User: What surface does this nanobody cover on its target, a Pseudomonas integrase or possibly one domain of it?

Target: MDVVKTLKPGKNGTKRLVEIYGDDLVAVRYRLDSKRQLSYTTVELIIERKPAPDKGINRTAQRIYQNRQTVGLRILRHETDLQRLVKSHGAKWQPARQVWLMRRGDAIKLGLSERIIEP

Starting nanobody: QVQLQESGGGLVQAGGSLRLSCAASGTDISDYLLGWYRQAPGKEREFVAAIDTRGYTNYADSVKGRFTISRDNAKNTVYLQMNSLKPEDTAVYYCAVFNLYSGGSYEFEYWGQGTQVTVSS

Computed backbone of the complex, before any changes:
Amino acid sequence: MDVVKTLKPGKNGTKRLVEIYGDDLVAVRYRLDSKRQLSYTTVELIIERKPAPDKGINRTAQRIYQNRQTVGLRILRHETDLQRLVKSHGAKWQPARQVWLMRRGDAIKLGLSERIIEP
Amino acid sequence: QVQLQESGGGLVQAGGSLRLSCAASGTDISDYLLGWYRQAPGKEREFVAAIDTRGYTNYADSVKGRFTISRDNAKNTVYLQMNSLKPEDTAVYYCAVFNLYSGGSYEFEYWGQGTQVTVSS
């Protein structure tokens, strides 16, 4: 299923879902499944809250947190195949910094770790 | 239960070719990103190649033009064609099946046990 749109809680179109799920709602995503000719609305929910480990965030939670953060990718103008690849996975062009924005974890899985530019 | 089984590794002379296969069971790979990684003794595991659900690919600079990743969703299998092999390609090669975070809220990540590729000079 391809994600065609992601909305944060509070954006237009999320009010009913915020009323249903409250503070547990992390994101609303619209998806298309072309094989089945269906569209879906899906939600990402917090299903459990636990105290953070004493003295800070454990390494697993830190890795998950960092992998979900948006990073800039250095992709040159002539690297059109890489531009198509990242664009097809939801990367957005940021003209001010001349980078493609993508989640860190996705960039790593696509083999783009060496192109990551920290803010 | 998801299982990934690599095959096709072995000993080959420099300049030669090998084709690695990774057969999946317990999941349908057609919905997932597929990748190959490698690890030489005493080194960190490194990215080799990836192919997405639509067939778009990326390669490590060290293998571009020599290696080709492909997928056969009907056989539930991912391949790595390795040509013009060099001694520095010697490593254990792992296949992997992932989803991307942008594609869902649940992370799906499975790895094969690896297959040894040894390239002699």

Advisor: It covers a largely helical patch. One stretch of the target presents Leu82, Leu85, Ser88 and His89, and another presents Asp106, Lys109 and Leu110, followed by Gly111 in a loop. Numbering runs sequentially along each chain, without an antibody scheme. All structures and binding effects here are computed, and only experiments could confirm them. Each variant is built on the best design so far, called the template.

User: What does Y56L do in CDR2?

Advisor: It is predicted to boost binding. Tyr56 rests against target Leu85 and Ser88, whereas leucine lies against Leu85 and Arg84, whose nonpolar stem may suit it. A hydrogen bond from binder Ser30 to target Lys35 disappears, but the variant still becomes the template.

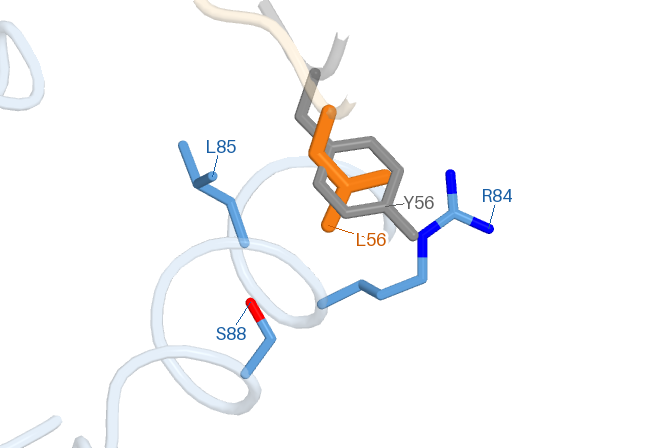
Y56L beside target Arg84, Leu85 and Ser88, with the old side chain gray, the new one orange and target residues blue. The close-ups each come from a single predicted structure, whose polar contacts are dashed; the description keeps to bonds found in a majority of the models.

User: What about L56I/E107K?

Advisor: This variant is much less likely to bind, by the model, and has no reliable placement. In the template, Leu56 meets target Arg84 and Leu85, while CDR3's Glu107 grazes target Arg68. A different branching shape or a positive charge near arginine could be responsible. The template stays.

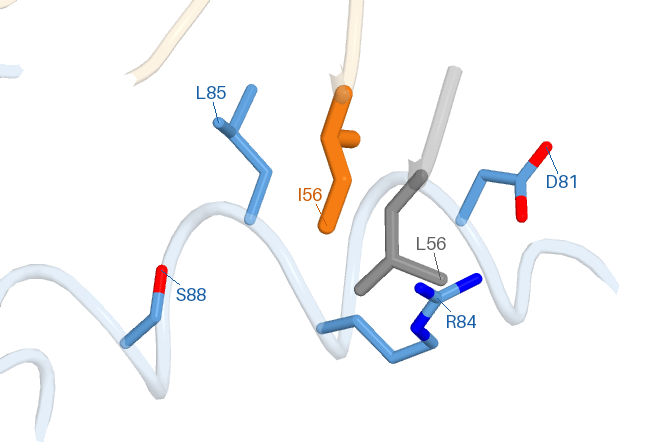
L56I with target Asp81, Arg84, Leu85 and Ser88.

User: How does R54K/L100Y/Y101F fare?

Advisor: Predicted affinity is lower, so it is dropped. CDR2 position 54 only brushes target Ser88 either way. In CDR3, Leu100 nestles among target His89, Asp106, Lys109 and Leu110, while tyrosine merely skims Asp106 and Lys109. Phe101 loses Tyr101's packing against target Arg68 and Arg103, and its backbone hydrogen bond moves from Asp106 to Arg103. The binder shifts, and its Ser102 loses hydrogen bonds to target His89 and Asp106. Poor fit at position 100 is one plausible cause.

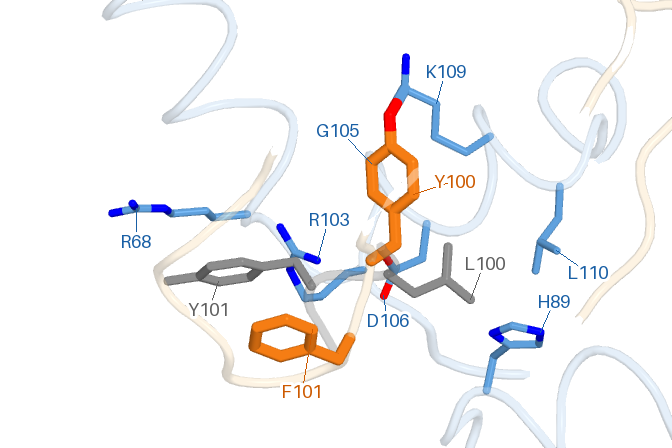
L100Y/Y101F among target Arg68, His89, Arg103, Asp106, Lys109 and Leu110.

User: And L56V/L100M/E109S?

Advisor: It is expected to hurt and is set aside. The shorter Val56 keeps target Leu85 but loses Arg84, and Met100 keeps leucine's partners except target Lys109. In CDR3, binder Glu109 lightly touches that lysine, while serine has no lasting contact. The binder moves, gaining a hydrogen bond from its Arg54 to target Ser88, but losing those from its Asn58 to target Gly111 and its Ser102 to target His89 and Asp106. Reduced packing may contribute.

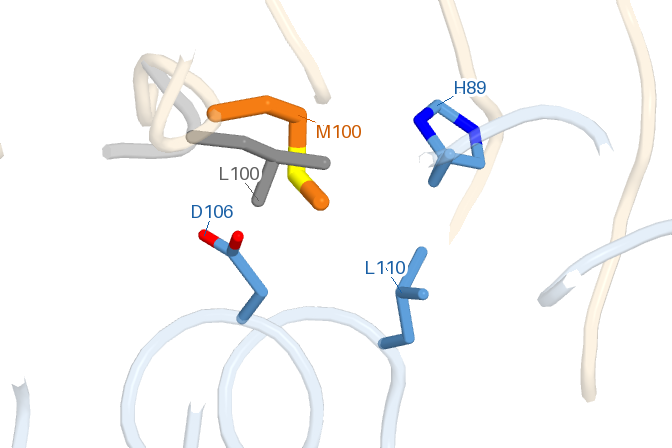
L100M near target His89, Asp106 and Leu110.

User: What happens with N58G/Y101L/S105G?

Advisor: It is predicted to diminish binding sharply and is not kept. No dependable bound structure emerges, so only the template offers clues. There, CDR2's Asn58 leans on target Leu82 and hydrogen-bonds to the backbone of Leu110 and Gly111, and glycine has no side chain to offer. Replacing binder Tyr101 may also disturb packing against target Arg68 and Arg103. Binder Ser105, in CDR3, has no consistent partner to lose.

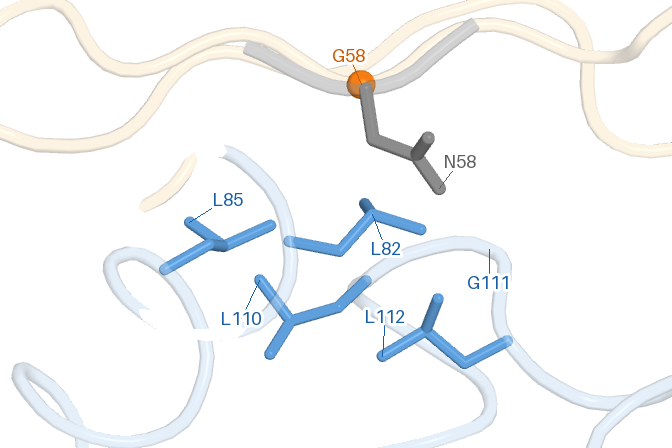
N58G with target Leu82, Leu85, Leu110, Gly111 and Leu112.

User: What is the effect of Y101D/S102T?

Advisor: Predicted affinity is about the same, and the template stands. The binder shifts, with Asp101 keeping the backbone hydrogen bond to target Asp106 but giving up the packing against Arg68 and Arg103. Thr102 loses serine's hydrogen bonds and just grazes target Arg103. This suggests that the original side chains are dispensable, though the mutations could offset each other.

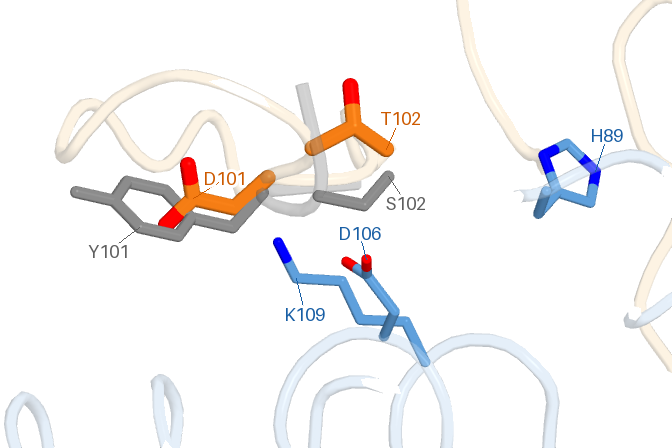
Y101D/S102T beside target His89, Asp106 and Lys109.

User: How about F98Y/Y101A?

Advisor: This is expected to be a stronger binder. In CDR3, Tyr98 retains phenylalanine's packing against target Lys109 and adds a hydrogen bond to its backbone, presumably through the new hydroxyl. Ala101 leaves target Arg68 and Arg103 but preserves the backbone bond to Asp106, which needs no large side chain. Binder Leu33 loses contact with target Lys109 and Leu110. Neither mutation can be credited alone, and both enter the template.

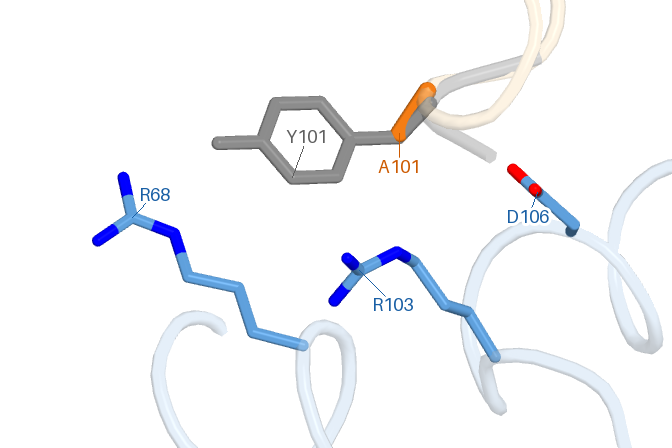
Y101A with target Arg68, Arg103 and Asp106.

User: What does R54D/N58S do?

Advisor: By the model, it is far less likely to bind, and it cannot be placed with confidence. Binder Arg54 has only a glancing contact with target Ser88, so suspicion falls on position 58, where serine may be too short to reach the backbone of target Leu110 and Gly111. The charge reversal could matter too. Neither mutation is kept.

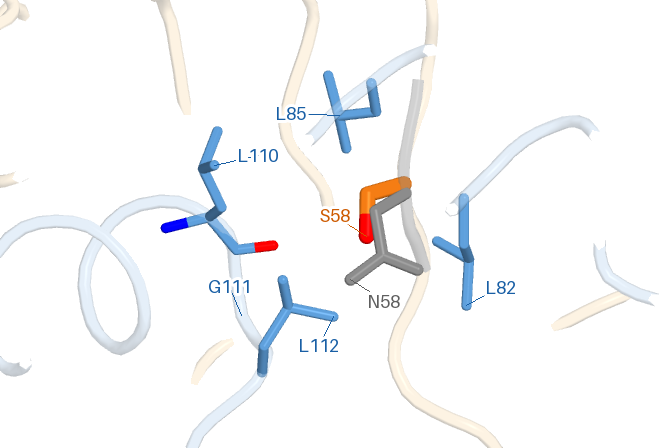
N58S near target Leu82, Leu110 and Gly111.

User: And L56Q/L100V/E107D?

Advisor: It is expected to be a weaker binder, so the template holds. Gln56 stays against target Leu85 but trades Arg84 packing for a hydrogen bond to Ser88. Val100 reaches target His89 and Asp106 but misses Lys109 and Leu110. Asp107 preserves the salt bridge that Glu107 makes to target Lys109 in this template, yet sits near the similarly negative Asp106. Binder Leu33 regains its contacts, while binder Asp52 leaves target Leu85 and binder Glu109 loses its own bridge to Lys109. Thinner packing and repulsion may both count.

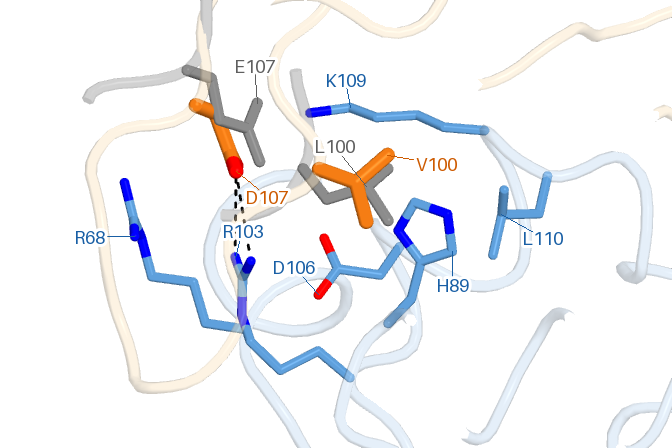
L100V/E107D among target His89, Asp106, Lys109 and Leu110.

User: What about T57V?

Advisor: Binding is predicted to be essentially unchanged. Either side chain at this CDR2 position hardly reaches target Leu85, so swapping a hydroxyl for a methyl probably matters little to the interface. The template keeps threonine.

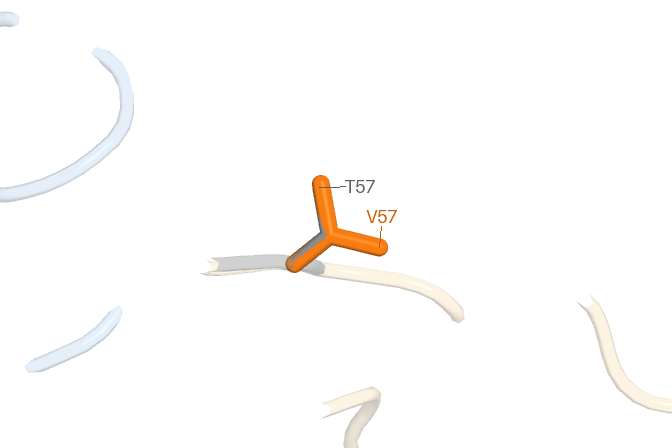
T57V, with no target residue near enough to be drawn.

User: And S102G?

Advisor: It is expected neither to help nor to hurt. In this template, binder Ser102 hydrogen-bonds to target Asp106 through both side chain and backbone. Glycine retains the backbone bond, which appears sufficient. Serine stays.

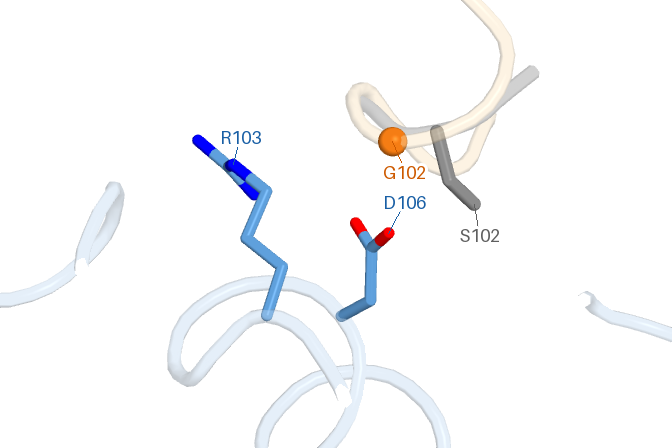
S102G beside target Arg103 and Asp106.

User: How does R54M/L100I compare?

Advisor: Predicted affinity is much lower, and the variant is discarded. Met54 loses arginine's faint touch on target Ser88. Ile100 holds target His89, Asp106 and Leu110 but lets go of Lys109. The binder shifts, and its Glu109 no longer pairs with that lysine. Branching next to the backbone may fit position 100 poorly, although this pair does not isolate the effect.

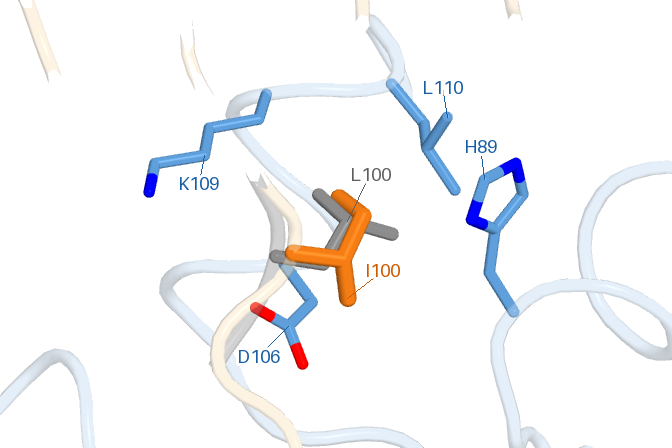
L100I with target His89, Asp106, Lys109 and Leu110.

User: What does L100F do by itself?

Advisor: It is predicted to diminish binding greatly. Phenylalanine likewise keeps target His89, Asp106 and Leu110 while losing Lys109. The binder repositions, restoring its Leu33 packing but breaking the salt bridge from its Glu109 to target Lys109. Being hydrophobic is apparently not enough here, and the rigid ring probably fits less well than leucine, which remains.

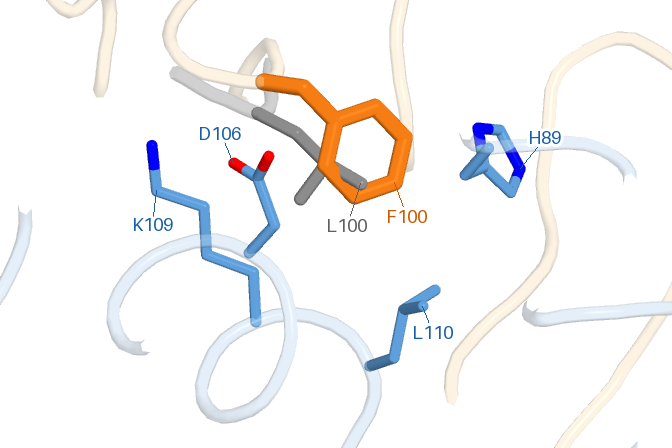
L100F among target His89, Asp106, Lys109 and Leu110.

User: What about N58D?

Advisor: It is expected to hurt severely, leaving no trustworthy bound arrangement. Aspartate has nearly the shape of asparagine, but replaces a hydrogen-bond donor with a negatively charged acceptor. If binder Asn58 donates to the backbone carbonyls of target Leu110 and Gly111, aspartate would face them with the opposite chemistry. The template is unchanged.

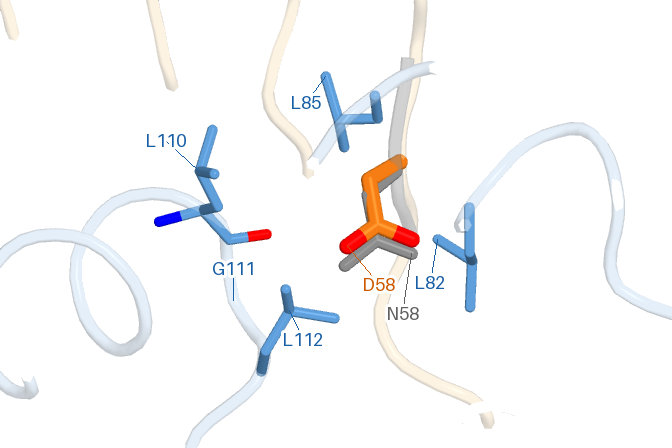
N58D beside target Leu82, Leu110 and Gly111.

User: And N58Y?

Advisor: This is expected to be a far weaker binder, again with no reliable placement. Tyrosine can donate a hydrogen bond, but is probably too long and bulky to serve where asparagine sits, between target Leu82 and the Leu110 backbone. Asparagine is retained.

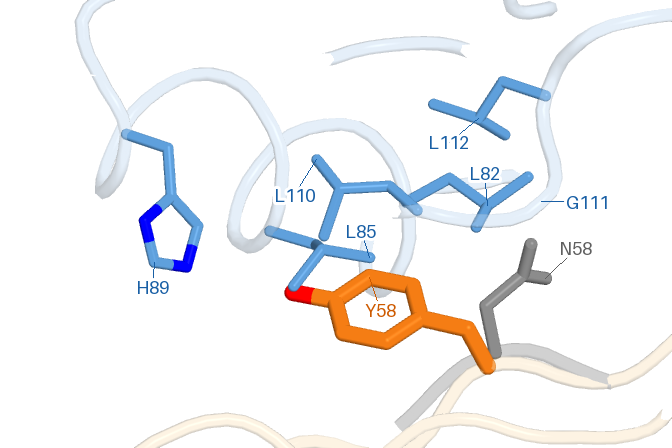
N58Y with target Leu82, Leu85, His89, Leu110 and Gly111.

User: What comes of A50E/L100G/S102N?

Advisor: Predicted affinity is far lower, and the variant is dropped with its binding position unresolved. CDR2's Ala50 only skims target Lys109, and there may be no room for glutamate. Gly100 removes the side chain lying among target His89, Asp106, Lys109 and Leu110, while Asn102 alters a partner of Asp106. The missing leucine is a likely contributor, given the other variants there.

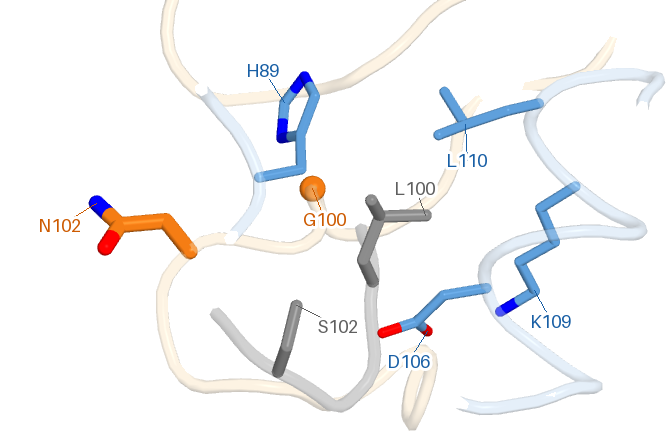
L100G/S102N near target His89, Asp106, Lys109 and Leu110.

User: How does D52G/L56F/Y98M fare?

Advisor: It is predicted to boost binding and becomes the template. Phe56 keeps target Arg84 and Leu85 and extends to Asp81. In CDR2, Asp52 packs against target Leu85 and His89 and hydrogen-bonds to the histidine, whereas glycine scarcely meets either. Met98 still lies against target Lys109, without tyrosine's hydrogen bond.

Elsewhere, binder Leu33, Ala101 and Ser102 gain packing against target Leu110, Arg103 and Gly90, respectively. Hydrogen bonds from binder Asn58 to target Gly111 and binder Asn99 to target Lys109 disappear, as does the close approach of binder Lys64 to the like-charged target Arg115. Broader packing may outweigh the lost bonds, but the mutations' shares cannot be separated.

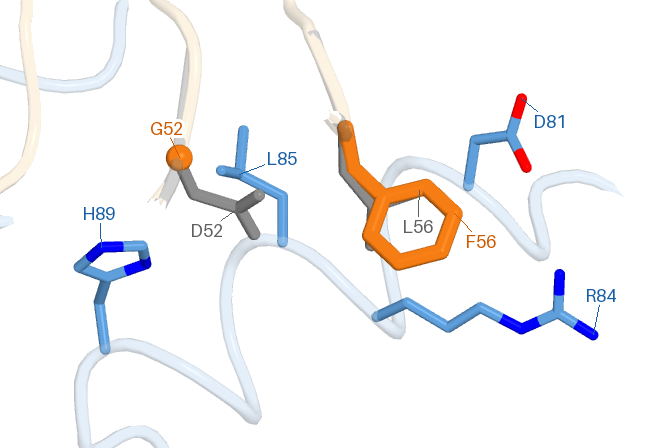
D52G/L56F with target Asp81, Arg84, Leu85 and His89.

User: Which design comes out best overall?

Advisor: The one carrying D52G/Y56F/F98M/Y101A relative to the start. Its predicted affinity is much higher than the starting nanobody's, with moderate confidence in the modelled interface.

Final nanobody: QVQLQESGGGLVQAGGSLRLSCAASGTDISDYLLGWYRQAPGKEREFVAAIGTRGFTNYADSVKGRFTISRDNAKNTVYLQMNSLKPEDTAVYYCAVMNLASGGSYEFEYWGQGTQVTVSS

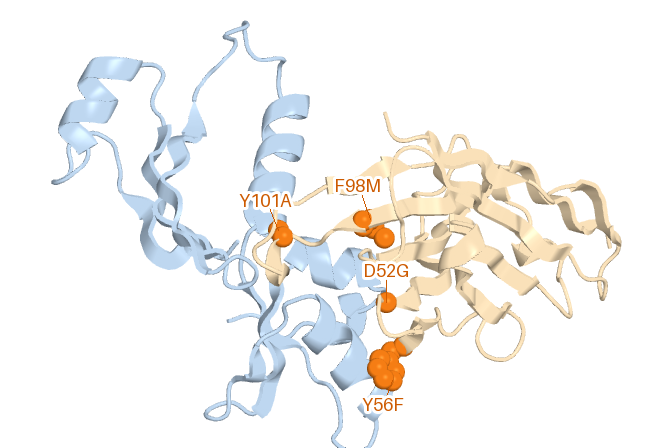
The whole final complex, with the target pale blue, the binder pale orange and side chains that differ from the start as orange spheres.

User: What does this target want from a binder?

Advisor: The predictions favor keeping binder Asn58 and Leu100, where even single mutations are very costly. Position 58 appears to need a compact, neutral amide that rests on target Leu82 and bonds to the Leu110 backbone. Position 100 appears to need leucine's particular shape, which in the final design lies against target Asp106 and Leu110.

Around these, the predictions favor leucine at binder position 56, or phenylalanine in company with Gly52 and Met98, covering target Arg84 and Leu85. Framework Phe47 covers target Leu110 and Gly111. Target Lys109 receives packing from binder Tyr37 and Met98 and salt bridges from binder Glu107 and Glu109. Binder positions 101 and 102 hold target Asp106 through their backbones and tolerate small side chains.

The predictions argue against changing size or charge at position 58 and against reshaping position 100. They also disfavor variants with isoleucine, valine or glutamine at 56, or with either CDR3 glutamate replaced, although that evidence comes only from combined mutations.